The target was a DUF3006 domain-containing protein from Alkalibacterium.

Target sequence: MYAVLEEIENNLATLVLDTKDTPIIVPVTELPQPYQKGDVFVVEKRDQQWVVVSIDRDEKQKRLNENKSKRERLLKRSRRNESDS

Starting minibinder sequence: SARRIRRALEREAGISRELAKSPGMPRRLRQALEIARQAFGRIRRLLRSGRISASEARRLFRSLVRFLARQARRSGQPELFEDLEREARRLQ

Predicted starting complex, target first:
Amino acid sequence: MYAVLEEIENNLATLVLDTKDTPIIVPVTELPQPYQKGDVFVVEKRDQQWVVVSIDRDEKQKRLNENKSKRERLLKRSRRNESDS
Amino acid sequence: SARRIRRALEREAGISRELAKSPGMPRRLRQALEIARQAFGRIRRLLRSGRISASEARRLFRSLVRFLARQARRSGQPELFEDLEREARRLQ
């Protein structure tokens, strides 16, 4: 399961899950280094606790590429509609 | 011109709405996109009704683009709005 590092405060990291509204709070010492806001992590629930397994730089890049591609498609559609007006 | 900025506001309101639906959109950036969608729409309506000038609309548009770009950088999506930042600078 993926979670995004969205906030760091008082050596606590807030990881936001893709599928749940409740964030995971972990000490920054549990994060693979180096880390920064926006990084994507693989997390697992083990024995009723969330564990940070790894950082996934490929998934982060994939999401960026997909979002950029979607924005480009939306721009082209919008400009085509403007021309047809 | 007023037509050009009005079209940009309308376009970006629609794009912001659709980008906020992306599965891979970071939650904070999704929230920023929802704010931007509403703000772009409001600015367009104020411009259409004559309550603000085209110059004021361009200034507000630039501020909103800077807001989106900052949130994208903080959310690990730094390149997402580079084209929009360039456009906003040219509208001055």

All structures and effects on binding described here were computed, not measured.

## Position 76

The first mutant, with asparagine in place of the binder's Gly76, was less likely to bind, by the model. This loop glycine had only grazed target Gly38 and Lys60, yet the mutant had no reliable pose. The loop may have needed glycine's flexibility or small size. The starting sequence remained the working design.

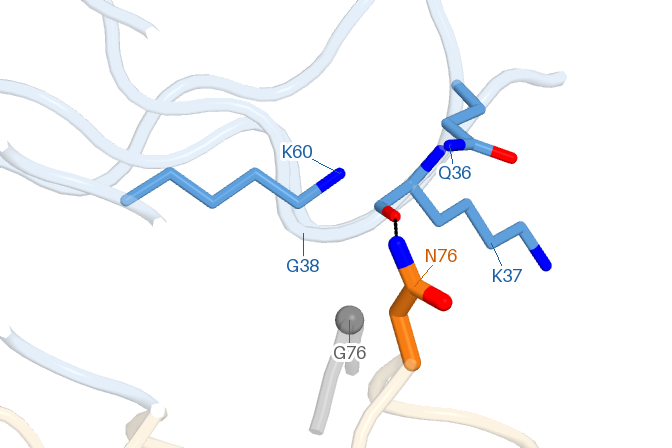
Asparagine (orange) in place of Gly76 (gray), with target Gln36, Lys37, Gly38 and Lys60 in blue. These views use one predicted model apiece and draw its polar contacts as dashes; the text counts only contacts that most of the models share.

## Positions 11 and 12

Methionine in place of Arg11 and aspartate in place of Glu12 made binding much less likely, by the model. In binder helix 1, Arg11 had packed against target Leu75 and Ser78, and Glu12 had formed a salt bridge with target Arg71. No dependable pose remained. Methionine lacks arginine's charge and aspartate has less reach than glutamate, so either could have contributed.

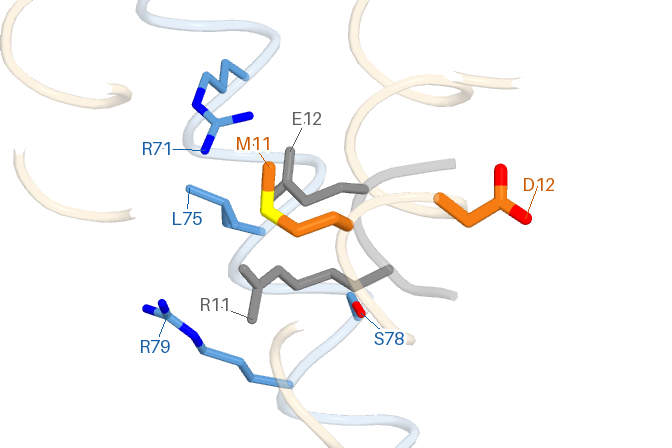
Methionine at 11 and aspartate at 12, laid onto the earlier pose near target Arg71, Leu75, Ser78 and Arg79.

## Positions 25 and 27

With phenylalanine in place of Met25 and threonine in place of Arg27, the model rated binding less likely. The binder's loop residue Met25 had rested on target Asn67, while Arg27 in helix 2 had packed on target Val16 and held target Asp21 through a salt bridge and a hydrogen bond to its backbone. Short, neutral threonine could not supply that bridge, which may partly explain why the mutant's placement was uncertain.

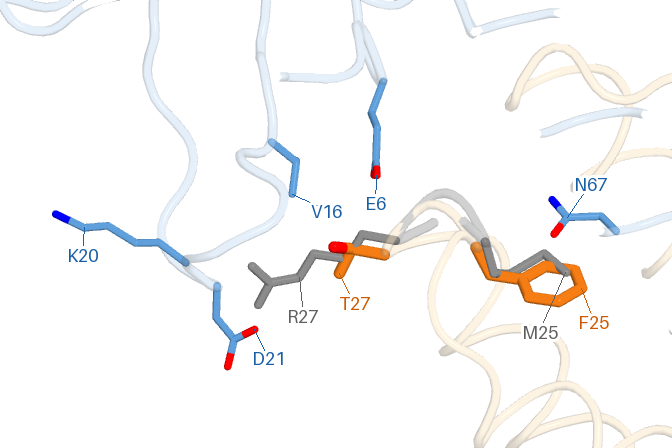
Phenylalanine at 25 and threonine at 27, with target Glu6, Val16, Lys20, Asp21 and Asn67.

## Positions 18 and 28

A mutant carrying aspartate in place of Glu18 and histidine in place of Arg28 was predicted to be less likely to bind. Binder Glu18 had contacted target Lys70 and Leu74, and binder Arg28 had formed a salt bridge and a backbone hydrogen bond with target Glu6. Both swaps shortened a side chain, and histidine is mostly uncharged. The model found no trustworthy pose.

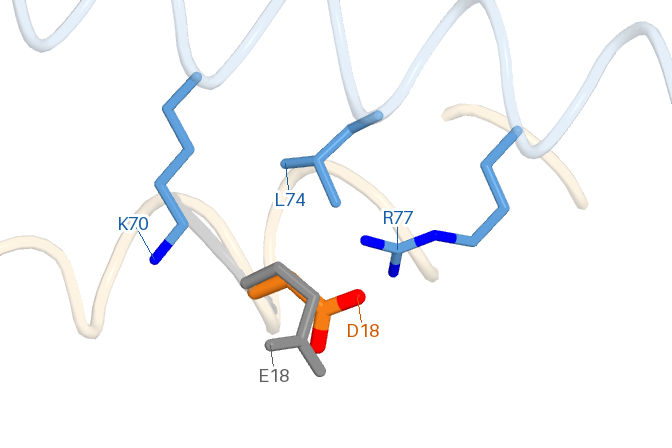
Aspartate in place of Glu18, with target Lys70, Leu74 and Arg77.

## Positions 19 and 80

Alanine in place of both Leu19 and Leu80 left the binder far less likely to bind, by the model. Leu19 in helix 1 had lain against target Lys70, Arg71 and Leu74, and Leu80 in helix 4 against target Asn67 and Lys68. Lysine and arginine have hydrocarbon stems on which leucine can pack. Removing that packing plausibly explained the loss of a well-defined pose.

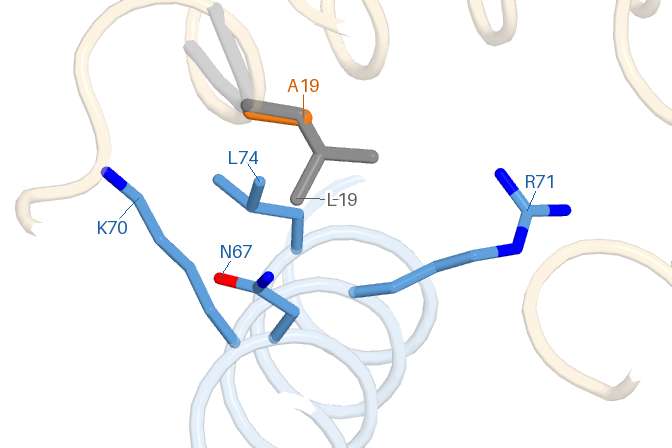
Alanine in place of Leu19, laid onto the earlier pose near target Asn67, Lys70, Arg71 and Leu74.

## Positions 7 and 77

Glutamine in place of Arg7 and aspartate in place of Gln77 made binding much more likely, by the model. In helix 1, Gln7 packed against target Glu82, which the arginine had only brushed. In the loop before helix 4, Asp77 kept the contact with target Leu64 but lost the hydrogen bond to target Asn67. Binder Arg27 gained a salt bridge to target Glu6, while binder Leu80 left target Lys68.

Both swaps lowered the binder's positive charge, which may have suited the target's lysine- and arginine-rich helix, although neither was tested alone. This mutant became the working design.

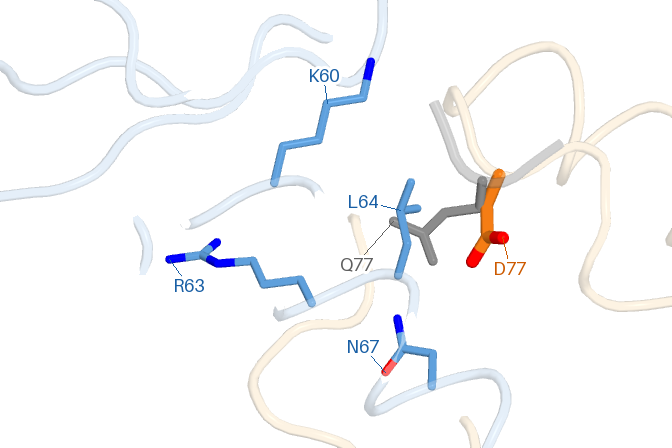
Aspartate in place of Gln77, with target Lys60, Arg63, Leu64 and Asn67.

## Position 74

The model judged a mutant with glutamate in place of Arg74 more likely to bind. At this site in binder helix 3, arginine had made only marginal contact with target Lys37, a residue of like charge. Glutamate formed a salt bridge with it, which apparently outweighed the loss of the bridge between binder Arg28 and target Glu6. The swap was carried forward.

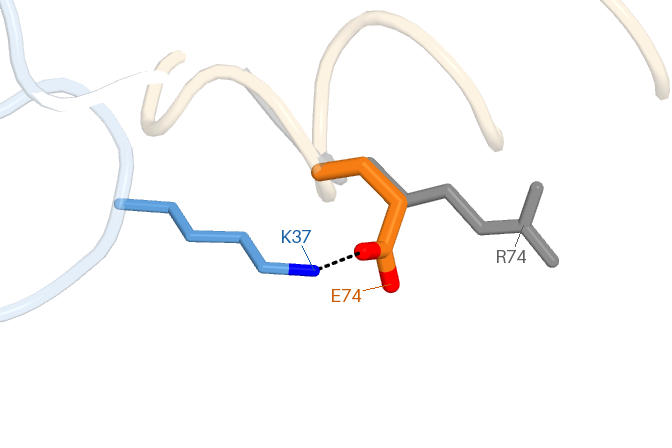
Glutamate in place of Arg74, with target Lys37.

## Positions 24 and 84

Serine in place of Gly24, together with alanine in place of Leu84, raised the predicted likelihood of binding. In the binder's first loop, Ser24 kept glycine's backbone hydrogen bond to target Asn67, packed against target Arg63 and added a hydrogen bond to target Glu66. Ala84 in helix 4 gave up most of leucine's contact with target Arg71, but binder Leu80 gained a backbone hydrogen bond to that arginine. Binder Arg11 also gained a salt bridge to target Glu82. The contributions of the swaps could not be separated, and both entered the working design.

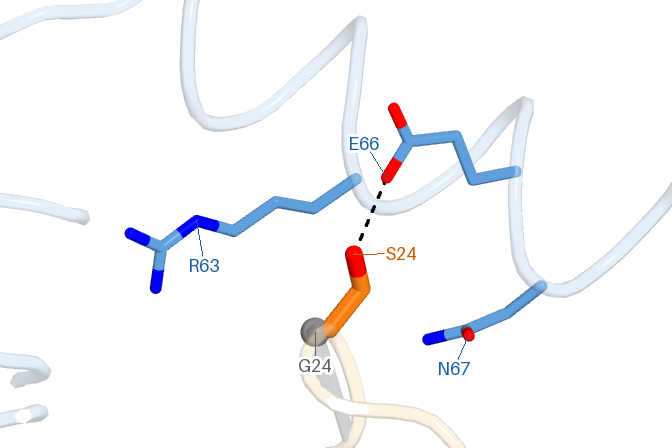
Serine in place of Gly24, with target Arg63, Glu66 and Asn67.

## Position 15

Tyrosine in place of Ile15 made the binder much less likely to bind, by the model. Like isoleucine, it packed against target Leu74 and Leu75, and it added a hydrogen bond to target Ser78. However, binder Gln7 lost contact with target Glu82, and binder Arg11 with target Leu75. The larger ring probably disturbed the seating of helix 1, at a cost the new bond did not repay.

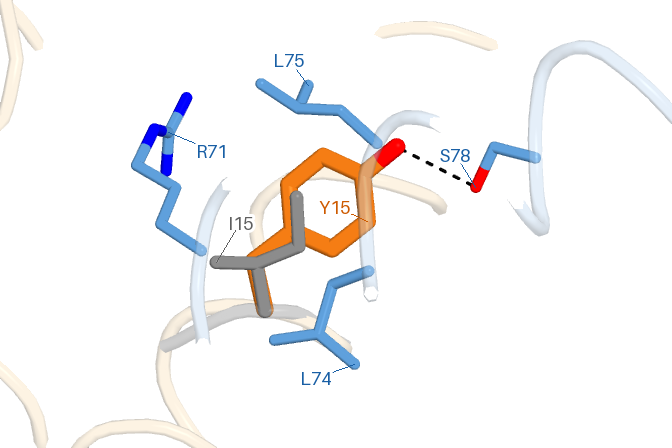
Tyrosine in place of Ile15, with target Arg71, Leu74, Leu75 and Ser78.

## Position 22

Binding became less likely, by the model, with glutamate in place of Ser22. This binder loop residue traded a hydrogen bond to target Asn67 for a salt bridge to target Lys70. Although binder Asp77 gained a hydrogen bond to Asn67, binder Ser24 lost its bonds to target Glu66 and Asn67, and binder Met25 lost its packing on Asn67. The loop's network of small contacts seemed to be worth more than the new charge pair.

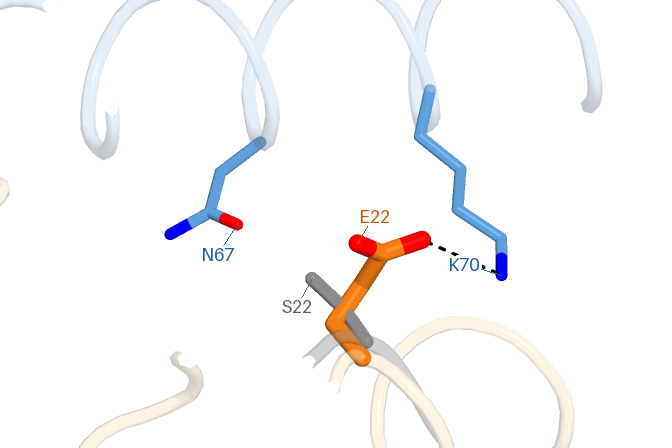
Glutamate in place of Ser22, with target Asn67 and Lys70.

## Positions 75 and 84

Tyrosine in place of Ser75 and glutamate in place of Ala84 sharply lowered the predicted likelihood of binding. Both binder positions had been at the fringe of the interface. Tyr75 now packed on target Lys37, and Glu84 formed a salt bridge with target Arg71. Binder Arg28 regained its bridge to target Glu6, but binder Glu12 lost its bridge to Arg71 and binder Arg27 its hydrogen bond to target Asp21. Glu84 may simply have competed with Glu12 for the same arginine.

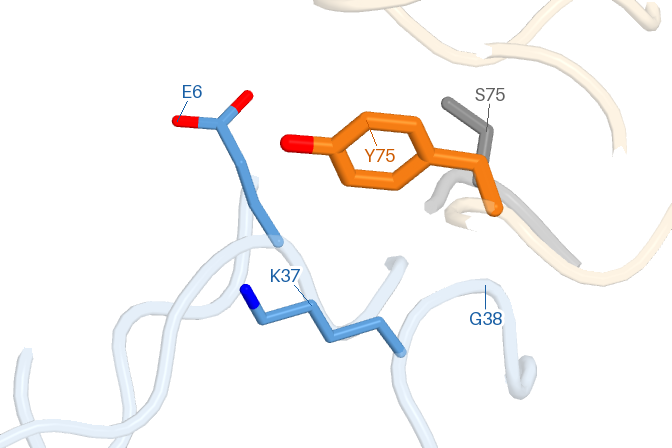
Tyrosine in place of Ser75, with target Glu6, Lys37 and Gly38.

## Positions 7 and 27

Arginine in place of Gln7, a reversion, and tyrosine in place of Arg27 gave a mutant that the model found less likely to bind. Binder residue 7 still packed against target Glu82. Binder Tyr27 stayed on target Val16 and Asp21 and made a backbone hydrogen bond with target Glu6, but lacked arginine's salt bridge to Glu6 and hydrogen bond to Asp21. As with threonine earlier, the missing charge at 27 was a plausible cause, though the reversion may have contributed.

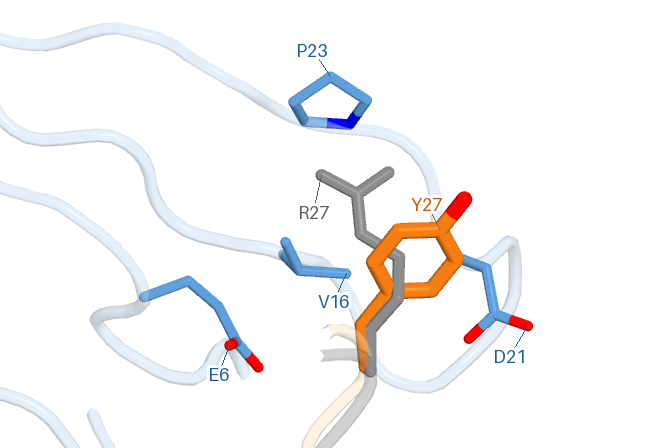
Tyrosine in place of Arg27, with target Glu6, Val16, Asp21 and Pro23.

## Positions 24 and 87

The mutant with lysine in place of Ser24 and glutamine in place of Glu87 was less likely to bind, by the model. Binder Lys24 reached target Glu59 for a salt bridge, but sat near the like charge of target Arg63 and lost serine's bonds to target Glu66 and Asn67. Binder Ser22 and Met25 also left Asn67. In helix 4, neutral Gln87 could not keep glutamate's salt bridge to target Arg79. Either set of losses could have explained the decline.

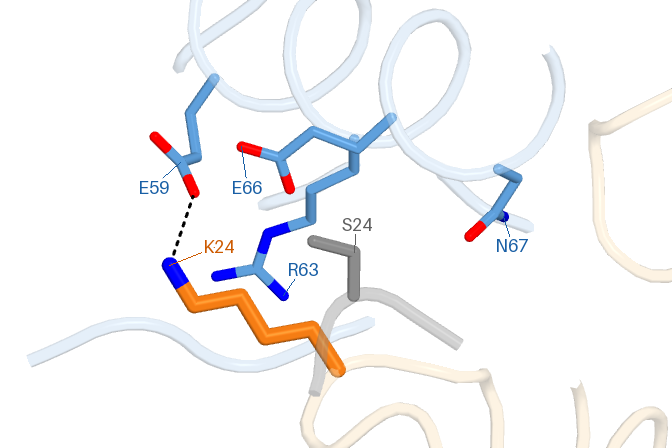
Lysine in place of Ser24, with target Glu59, Arg63, Glu66 and Asn67.

## Positions 11 and 15

With histidine in place of Arg11 and threonine in place of Ile15, binding was predicted to be far less likely. Binder Arg11 had lain along target Leu75, Ser78 and Arg79 and paired with target Glu82, while binder Ile15 had covered target Leu74 and Leu75. The shorter histidine and more polar threonine were probably poor matches for this partly hydrophobic surface, and the model could not settle on a pose.

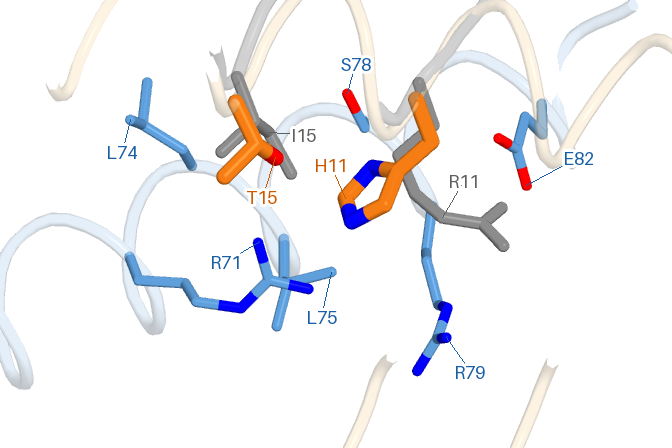
Histidine at 11 and threonine at 15, laid onto the earlier pose near target Arg71, Leu74, Leu75, Ser78, Arg79 and Glu82.

## Positions 75 and 83

Threonine in place of Ser75 and leucine in place of Asp83 made binding much less likely, by the model. Binder Ser75 had only skimmed target Lys37 and Gly38, whereas Asp83 in helix 4 had formed a salt bridge with target Arg71. Neither new residue kept a stable target contact. The binder shifted, and its Ser22 and Ser24 lost their hydrogen bonds to the target, suggesting that the Asp83 bridge may have helped fix its position.

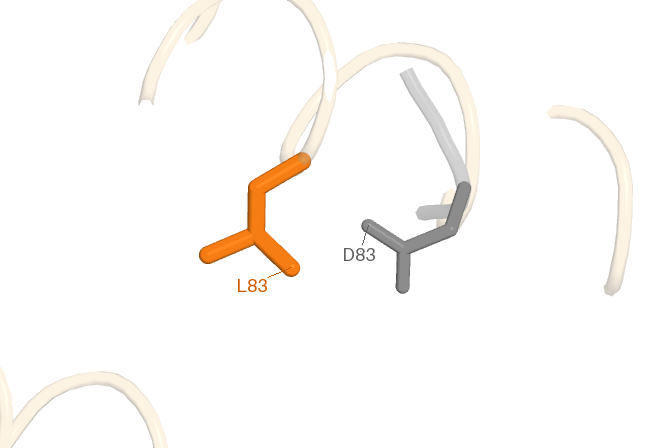
Leucine in place of Asp83, with the earlier binder laid onto the new pose and no target residue close enough to be drawn.

## Position 3

By the model, leucine in place of Arg3 reduced the likelihood of binding. Near the start of binder helix 1, arginine had made only a glancing contact with target Ser85, and leucine made no lasting one. So small a change in contacts did not explain the result.

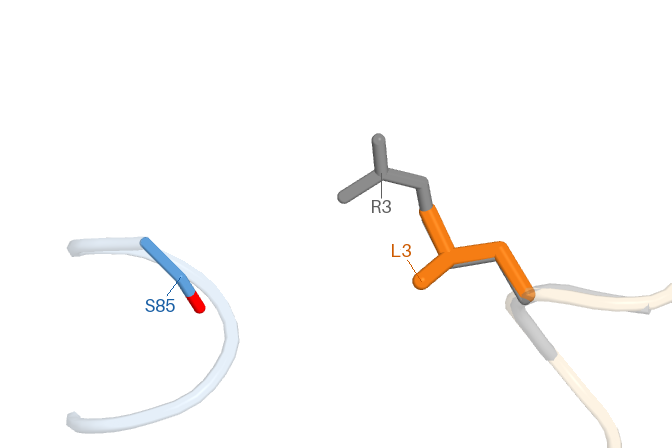
Leucine in place of Arg3, with target Ser85.

## Positions 11 and 87

A mutant with tyrosine in place of Arg11 and aspartate in place of Glu87 was much less likely to bind, by the model. Tyrosine could not reproduce binder Arg11's salt bridge to target Glu82, and aspartate may have been too short for binder Glu87's bridge to target Arg79. As with the earlier replacements of Arg11, each also paired with another swap, no reliable pose emerged.

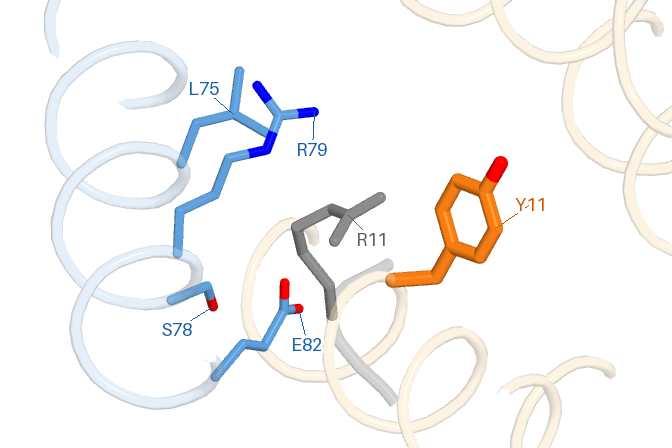
Tyrosine in place of Arg11, laid onto the earlier pose near target Leu75, Ser78, Arg79 and Glu82.

## Positions 76 and 80

The model rated binding far less likely with alanine in place of Gly76 and methionine in place of Leu80. Binder Ala76 remained in faint contact with the target around Lys37 and Gly38, but nearby binder Glu74 lost its salt bridge to Lys37. Binder Met80 kept the contact with target Asn67 and the backbone hydrogen bond to target Arg71, but no longer packed on that arginine. Together with the earlier asparagine mutant, this suggested little tolerance for a side chain at 76, though methionine may have shared responsibility.

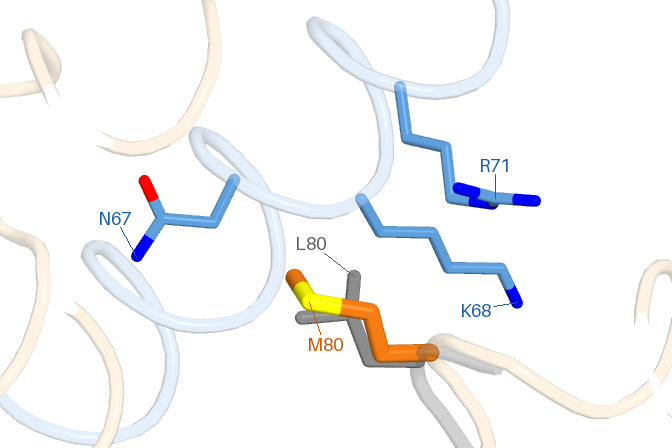
Methionine in place of Leu80, with target Asn67, Lys68 and Arg71.

## Position 30

Phenylalanine in place of Arg30 left the binder much less likely to bind, by the model. This helix 2 arginine had formed a salt bridge with target Asp21, which an uncharged ring cannot do. The swap alone was enough to make the pose uncertain, pointing to the charge pair as an anchor.

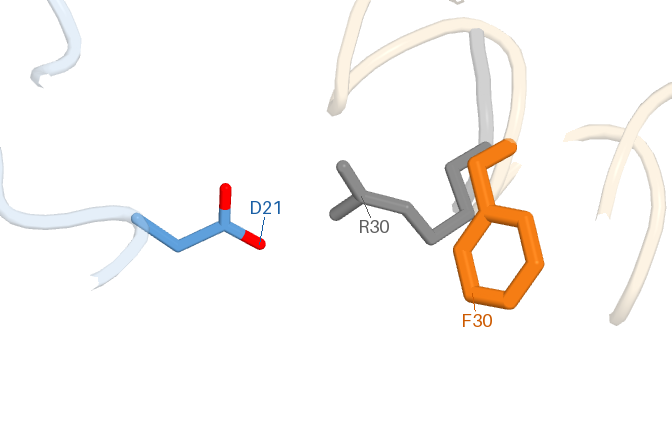
Phenylalanine in place of Arg30, laid onto the earlier pose near target Asp21.

## The final design and the target's preferences

The best design carried glutamine in place of Arg7, serine in place of Gly24, glutamate in place of Arg74, aspartate in place of Gln77 and alanine in place of Leu84. By the model, it was far more likely to bind than the starting design, and its interface was predicted with confidence.

Final sequence: SARRIRQALEREAGISRELAKSPSMPRRLRQALEIARQAFGRIRRLLRSGRISASEARRLFRSLVRFLARQARESGDPELFEDAEREARRLQ

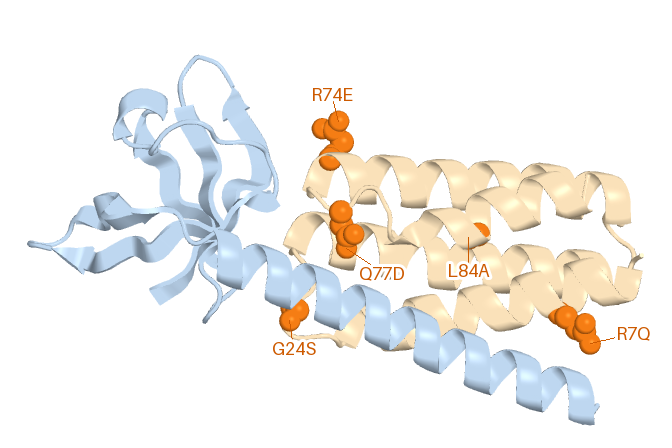
The final complex, with the target in pale blue, the binder in pale orange and side chains that differ from the start as orange spheres.

The predictions favored aliphatic side chains at binder positions 15, 19 and 80, packed along the target helix from Asn67 to Leu75. Around them, they favored matched charges: acids at binder 12 and 83 for target Arg71, at 87 for target Arg79 and at 74 for target Lys37, and arginines at binder 11 for target Glu82 and at 27, 28 and 30 for the target's Glu6, Glu7 and Asp21. In the binder's loops, they favored serines at 22 and 24 beside target Glu66 and Asn67, glycine at 76 and, alongside glutamine at 7, aspartate at 77. Single swaps supported the choices at 15, 22, 30, 74 and 76, while the others rested on paired swaps and modelled contacts.

The predictions argued against an aromatic ring at binder 15 or 30, long charged side chains at 22 or 24, trimming the leucines at 19 and 80, and shortening or neutralizing salt-bridge partners. Above all, they disfavored gaining a new contact at the expense of those already around it.